# Fitting a helical minibinder to a yippee-like protein

The chemical problem at this site on Protein yippee-like, from Mesangiospermae, was its mixed character. Aromatic and aliphatic side chains lay among polar and charged ones, so a binder had to cover greasy surface without stranding groups that need water or a hydrogen-bond partner.

Target sequence: MGRIFVVELEGRSYRCRFCKTHLALVSDVFSKAFHSRRGKAYLFNKAVNVNVGTLEERMMLSGLHTVGDLYCCCCGQIVGWKYEVAHEKSQQYKEGKCVLERVCIVDEPDFCSEFYIDTCPTVTVSDSEDA

Starting 94-residue minibinder: ESYEELLRRFRDRFYRFESAEEYANFFDRAIERFGGELRRFARRVREAMEELLEERRGESPEERLEALKIWLDFQFDFYGFDRELLRLFLELLQ

Backbone model:
Amino acid sequence: MGRIFVVELEGRSYRCRFCKTHLALVSDVFSKAFHSRRGKAYLFNKAVNVNVGTLEERMMLSGLHTVGDLYCCCCGQIVGWKYEVAHEKSQQYKEGKCVLERVCIVDEPDFCSEFYIDTCPTVTVSDSEDA
Amino acid sequence: ESYEELLRRFRDRFYRFESAEEYANFFDRAIERFGGELRRFARRVREAMEELLEERRGESPEERLEALKIWLDFQFDFYGFDRELLRLFLELLQ
Repeated sequence: MGRIFVVELEGRSYRCRFCKTHLALVSDVFSKAFHSRRGKAYLFNKAVNVNVGTLEERMMLSGLHTVGDLYCCCCGQIVGWKYEVAHEKSQQYKEGKCVLERVCIVDEPDFCSEFYIDTCPTVTVSDSEDA
Repeated sequence: ESYEELLRRFRDRFYRFESAEEYANFFDRAIERFGGELRRFARRVREAMEELLEERRGESPEERLEALKIWLDFQFDFYGFDRELLRLFLELLQ
């Protein structure tokens, strides 16, 4: 495993289901009530520790947008996608918002089998990163 | 008729509703008329919209309606509509 530089989030967060890297704060949720063709999707104001893939233009019901897939920077798995550019001025409030697929993320307390947040091994292990 | 003209006609009519009840009725008609995945999508949107409105029951009707319109704008982006789906939805708006 090579060295990677990751951001550590302070506060309750959603993590990559595959490698448990921090992806977004619970406080950055814009809404969790969305359904895509792939299942439930959560919309965040921002996400961390992700790389944006190839950008593509997509004509959406709301107008033309440029979007890109989001990849976890640690494990490389696709975790969602991002609004990069909204070409309609009325839609520019969407720029920067990130969609994470529910099946690709975990809520930190929800995966703790012992129901103790302060004893969750995944949280403790993933706080160290300069290996 | 171009895809952009269909989009404009849909947006001009769909976002004209003045109450959450009108949106609920629209999706109830979609559930009744559509089948398969489109009916399932309409049902899921109908349920999610009810949850959104319940979470905001302390806000004014106008604030709740505005939040619903914004939420629907995102929701349709996530699902993705082609020309035929737009035509089907436009028929429900009549």

All structures and binding effects here were computed, not measured. Each trial made one or more substitutions in the binder, starting from the best design so far.

## Helices 1 and 4 against the target

Trial 1, F10D/D77S, made the predicted interaction far weaker than that of the starting design. Binder Phe10 had rested on target Leu61. Binder Asp77, on helix 4, had touched the target's Met60, hydrogen-bonded to its Ser62 and Tyr83, and formed a salt bridge with its Lys94. The variant could not be placed reliably. A charge beside leucine and the loss of a well-paired carboxylate were both plausible causes.

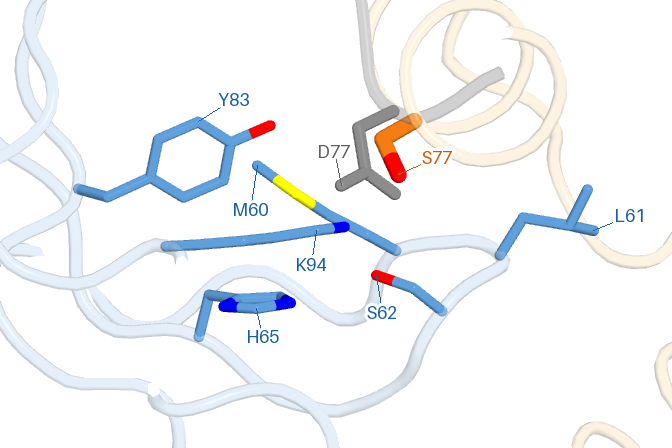
D77S overlaid on the earlier pose, with the old side chain gray, the new one orange, and target residues including Ser62, Tyr83 and Lys94 blue. In every panel, a dashed line is a polar contact in that particular model; only those that persist from model to model count as bonds in the text.

In trial 2, the R11V variant was predicted to be a far worse binder than the start, with no dependable bound arrangement. Binder Arg11, on helix 1, had only grazed target Leu61 and Ser62, so its contacts did not explain so large a loss.

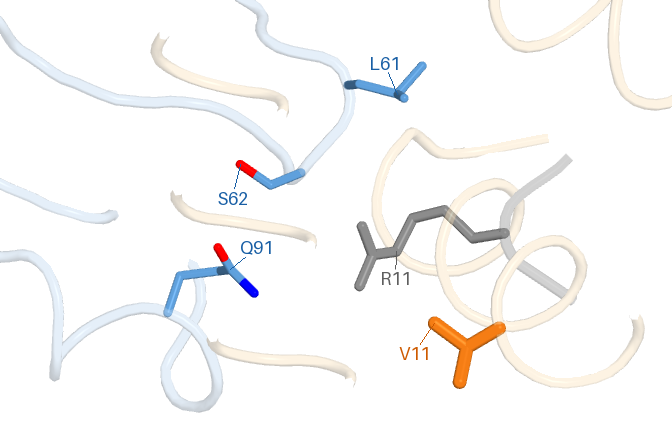
R11V overlaid on the earlier pose, near target Leu61, Ser62 and Gln91.

Modelled binding after Q75T, trial 3, was weaker. On helix 4, threonine kept the glutamine's contact with target Phe34 but lost its hydrogen bond to the backbone of target His35, probably for lack of reach. Binder Phe78 also lost contact with target Leu43.

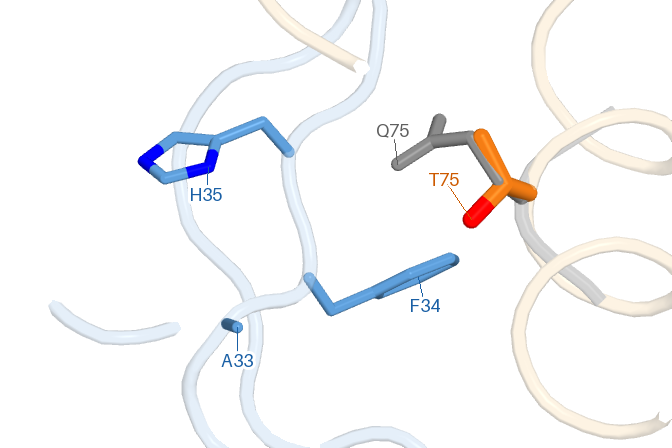
Q75T beside target Ala33, Phe34 and His35.

With D77V in trial 4, binding was expected to fall far below that of the start, and no convincing complex emerged. Valine is close to aspartate in size but cannot hydrogen-bond to target Ser62 and Tyr83 or offset the charge of target Lys94. This suggested that the position needed polar chemistry as well as shape.

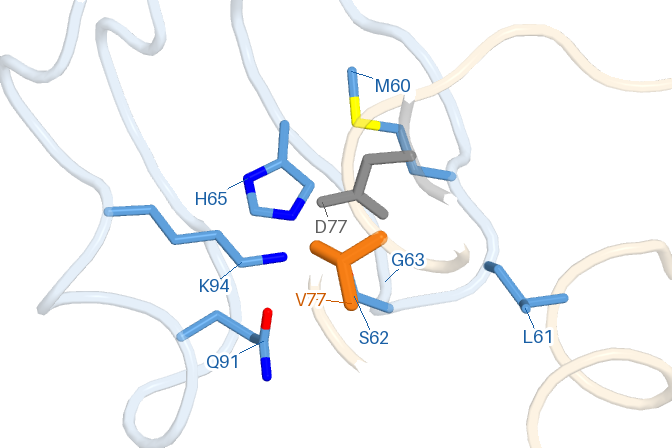
D77V overlaid on the earlier pose, near target Met60, Ser62 and Lys94.

Trial 5, Y79D, made the computed interaction much weaker and left the binder's placement uncertain. Binder Tyr79, at the end of helix 4, had lain against target Arg37 and hydrogen-bonded to it through the binder's backbone. Aspartate offered an opposite charge, but that apparently could not replace a broad ring against the arginine.

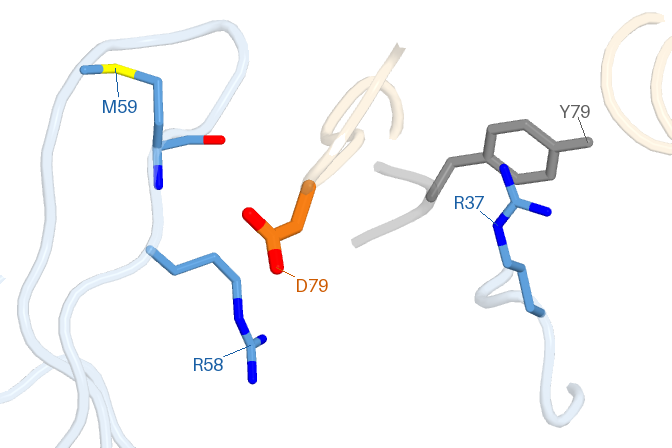
Y79D overlaid on the earlier pose, near target Arg37, Arg58 and Met59.

The R11A variant of trial 6 was a far poorer predicted binder than the start and had no settled position on the target. Alanine suits helices, so valine's low helix propensity was unlikely to be the whole story in trial 2. The arginine's length or charge may have mattered, though its light contact with target Leu61 and Ser62 did not show how.

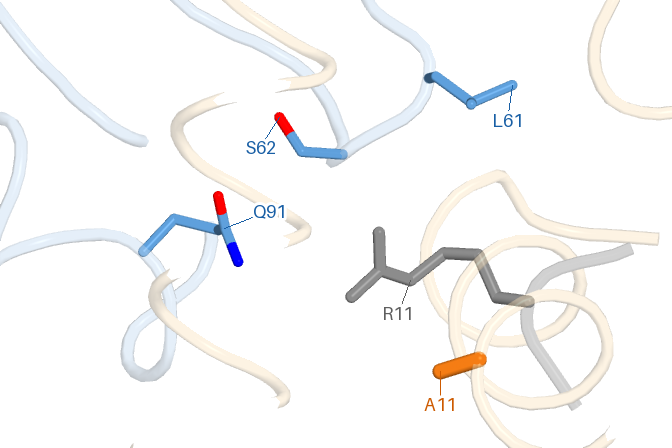
R11A overlaid on the earlier pose, near target Leu61, Ser62 and Gln91.

After R11I/F74Q in trial 7, predicted binding was far weaker, without a trustworthy bound structure. Binder Phe74, on helix 4, had filled a pocket lined by target Phe30, Phe34, Leu43, Tyr83, Tyr93, Lys94 and Lys97. A polar amide seemed ill suited to those largely aromatic walls, but binder Arg11 was removed too, so the blame could not be divided.

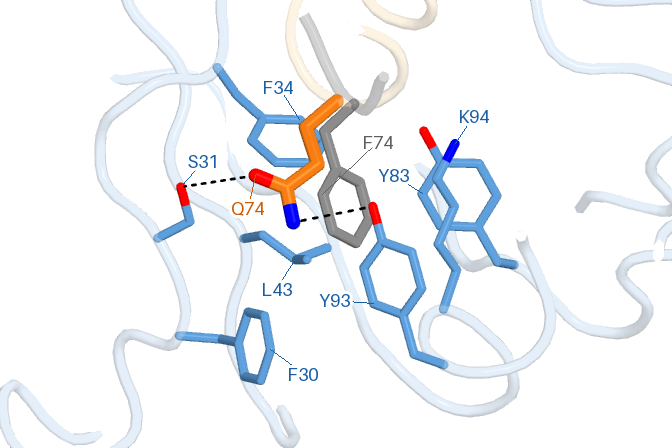
F74Q among target Phe30, Phe34, Leu43, Tyr83 and Tyr93.

With F74S alone, in trial 8, binding was expected to drop sharply, and again the binder could not be positioned reliably. A small hydroxyl side chain would leave most of the pocket empty, which pointed to the phenyl ring as an anchor in its own right. The start remained the best design so far.

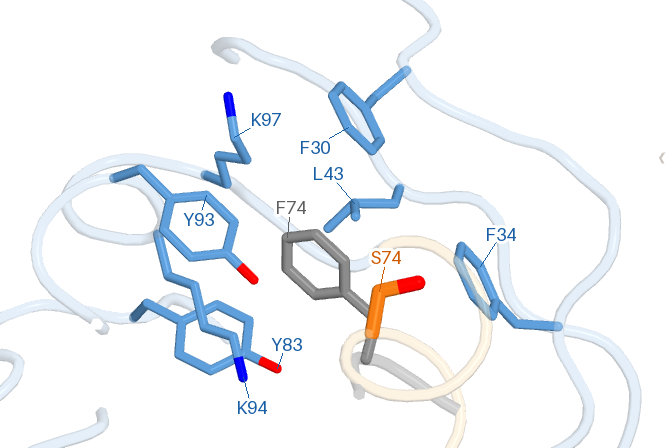
F74S overlaid on the earlier pose, among target Phe30, Phe34, Leu43 and Tyr83.

## Helix 4 at the rim of the aromatic pocket

Trial 9, W71F, made the predicted interaction stronger and was carried forward. Phenylalanine met target Ala33 and Phe34, just as tryptophan had. The smaller ring may have fitted this loop more comfortably, but the contacts themselves showed no reason for the gain.

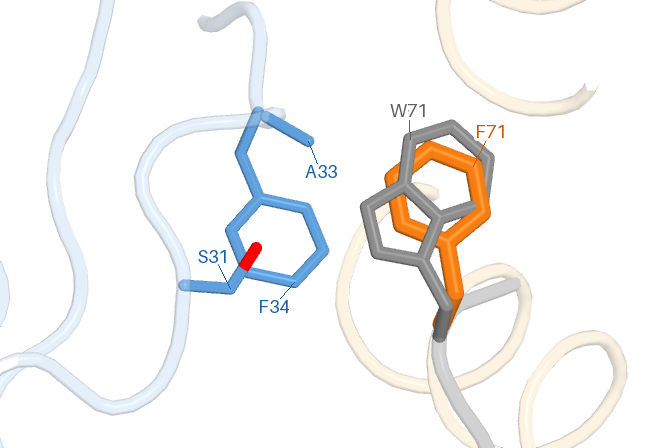
W71F beside target Ser31, Ala33 and Phe34.

In trial 10, the D73S variant was computed to bind better than the W71F design, and the substitution was kept. Binder Asp73 had formed a hydrogen bond with target Gln91 and a salt bridge with target Lys94. Serine kept the former and hydrogen-bonded to that lysine through both side chain and backbone, while binder Asp77 gained a bond to the backbone of target Ser62. A compact, neutral residue may have let the helix seat better, with Asp77 still there to balance the lysine.

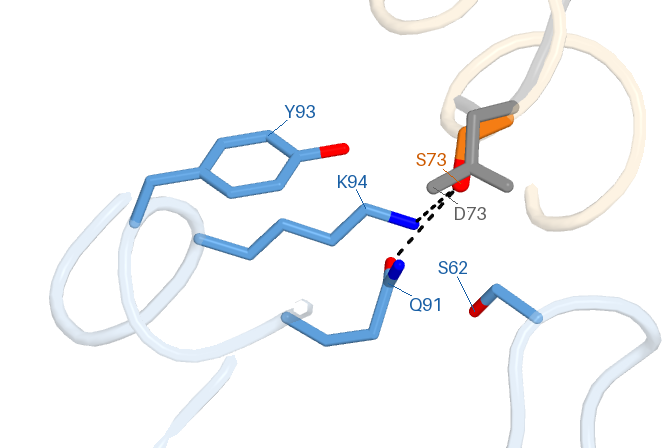
D73S near target Ser62, Gln91, Tyr93 and Lys94.

Predicted binding after F71L, trial 11, was far weaker than for the W71F/D73S design. Leucine still touched target Phe34 but no longer reached target Ala33, a small change for so large an effect. Taken with trial 9, this suggested that the position preferred a flat ring of moderate size, and that shrinking it was not helpful in itself.

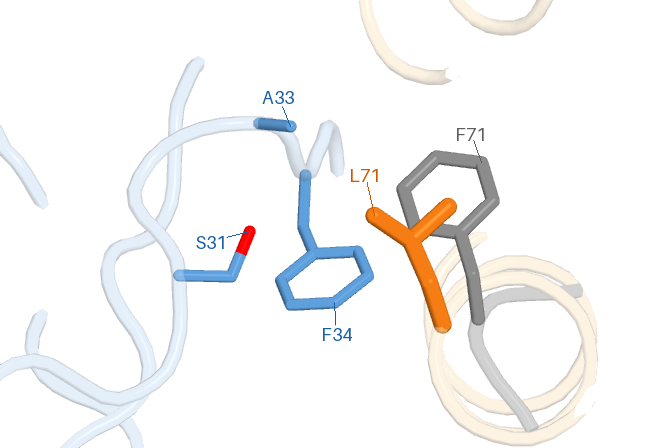
F71L beside target Ser31, Ala33 and Phe34.

## Helix 4 and its flanking helices

With R44G in trial 12, binding was expected to stay about level with the best design so far, and the substitution was not kept. Binder Arg44, on helix 3, had leaned on target His35. Glycine hardly reached the histidine, but binder Phe41 came into contact with it and perhaps compensated.

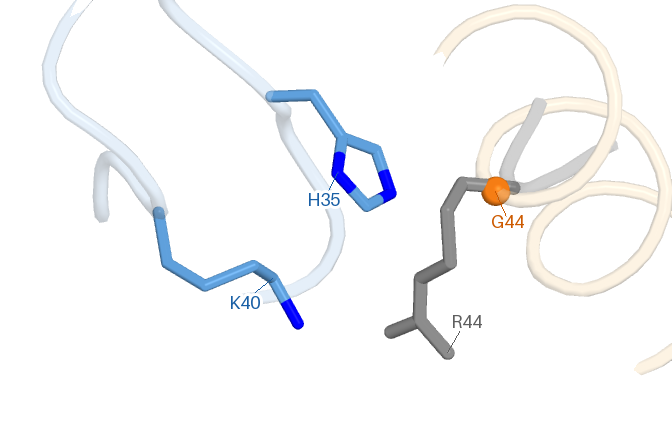
R44G near target His35 and Lys40.

Trial 13, L7V, strengthened the modelled interaction and joined W71F/D73S. On helix 1, leucine had touched target Met59, Met60 and Leu61, and valine kept all but Met60. Binder Arg11 moved its hydrogen bond from the backbone of target Leu61 to that of Ser62 and gained contact with target Gly63 and Glu88. Meanwhile, binder Tyr79 and Gly80 lost their backbone bonds to target Arg37. The benefit may have been indirect, with a shorter side chain letting helix 1 settle differently.

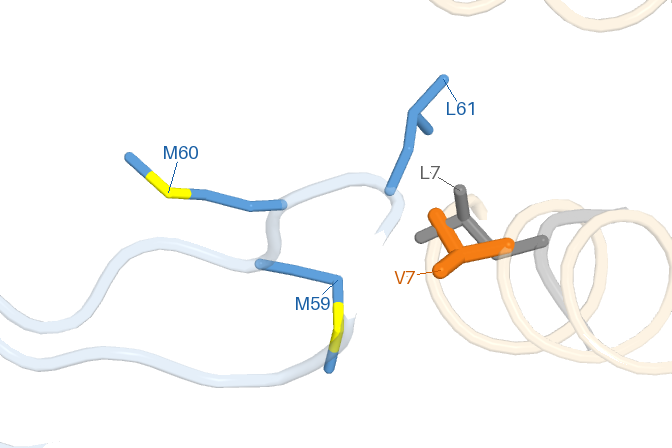
L7V against target Met59, Met60 and Leu61.

The R11Y/S73T variant of trial 14 was a worse predicted binder than the best design so far. Tyrosine touched target Ser62 and hydrogen-bonded to target Gln91, but gave up the arginine's salt bridge with target Glu88 and its bond to the Ser62 backbone. Threonine traded the serine's bonds to target Gln91 and Lys94 for a bond to target Tyr93 and contact with Ser62. Binder Asp77 also lost its bond to the Ser62 backbone. Either substitution could have upset this polar network.

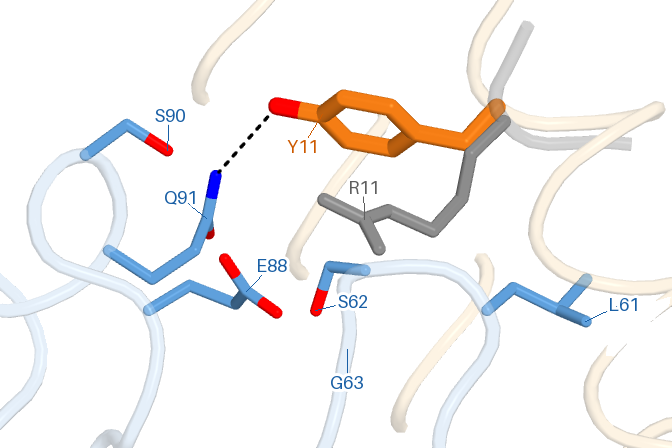
R11Y near target Leu61, Ser62, Glu88 and Gln91.

After F74E in trial 15, computed binding was far weaker, and no credible complex formed. Replacing the ring with glutamate would mean burying a charge among target Phe30, Phe34 and Leu43, a cost the nearby target lysines apparently could not repay.

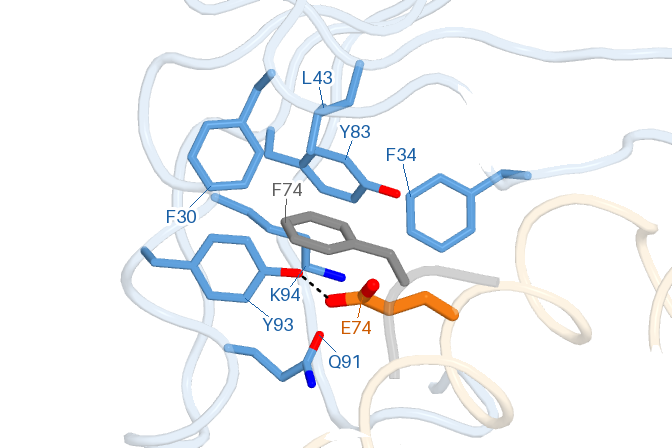
F74E among target Phe30, Phe34, Leu43, Tyr83 and Lys94.

With K69R in trial 16, binding was expected to remain about the same, and lysine was retained. Neither side chain at this helix 4 position made lasting contact with the target. Binder Tyr79 and Gly80 regained their backbone bonds to target Arg37, which suggested that those bonds alone added little.

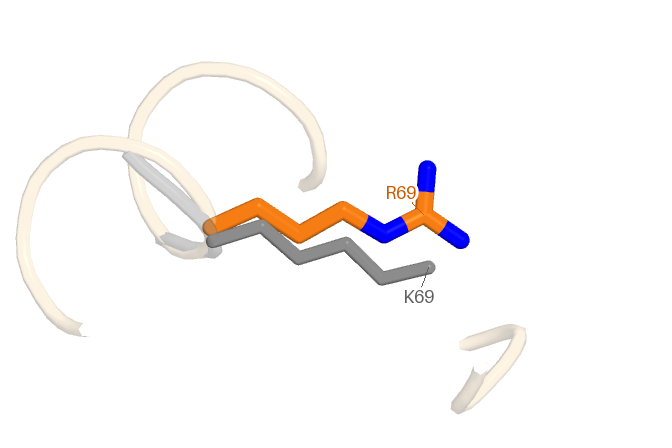
K69R on the binder, with no target residue close enough to draw.

## The loop after helix 4, and helix 5

Trial 17, F81L/L85E, made the predicted interaction stronger than that of the best design so far, and both substitutions were kept. In the binder's loop, Leu81 preserved the phenylalanine's contact with target Leu61. On helix 5, binder Leu85 had only brushed target Arg37, whereas glutamate formed a salt bridge with it. Binder Asp77 gained a bond to the backbone of target Leu61, and the backbone bonds from binder Tyr79 and Gly80 to Arg37 returned. The charge pair was an appealing explanation, but neither substitution was tried alone.

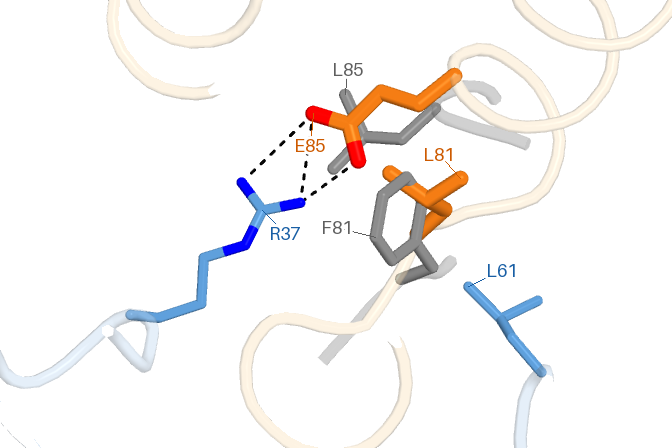
F81L/L85E beside target Arg37 and Leu61.

## The interface as a whole

The best design overall carried L7V/W71F/D73S/F81L/L85E. It was predicted to bind far better than the start, with a confidently modelled interface.

Final sequence: ESYEELVRRFRDRFYRFESAEEYANFFDRAIERFGGELRRFARRVREAMEELLEERRGESPEERLEALKIFLSFQFDFYGLDREELRLFLELLQ

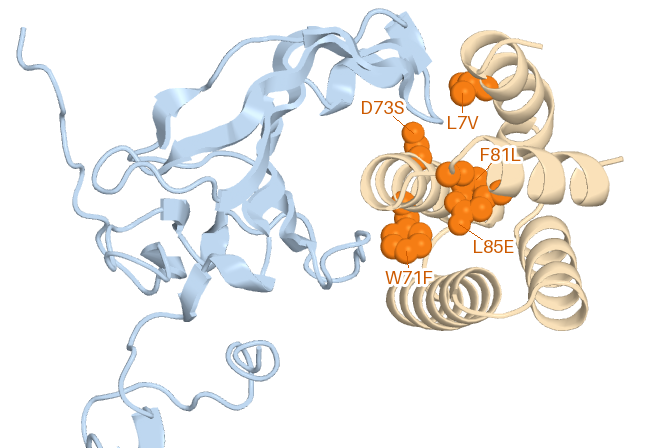
The whole final complex, with the target pale blue, the binder pale orange, and side chains that differ from the start as orange spheres.

The predictions favored a binder built around helix 4, with Phe74 in the aromatic pocket and Asp77 paired with target Ser62, Tyr83 and Lys94. Binder Phe78 also sat among hydrophobic target residues, though it was never varied. Around that core, the preferred binder residues were phenylalanine at 71, a small polar serine at 73, a glutamine long enough to reach the target backbone at 75, and tyrosine at 79. On the flanks, the predictions favored a compact Val7, Arg11 reaching toward target Glu88, and Leu81 together with Glu85, which put hydrophobic surface on target Leu61 and an acid by target Arg37.

The changes tried at binder positions 44 and 69 made little predicted difference. The ones to avoid were polar or charged residues at 74, loss of the carboxylate at 77, short side chains at 11 or 75, leucine at 71 and aspartate at 79.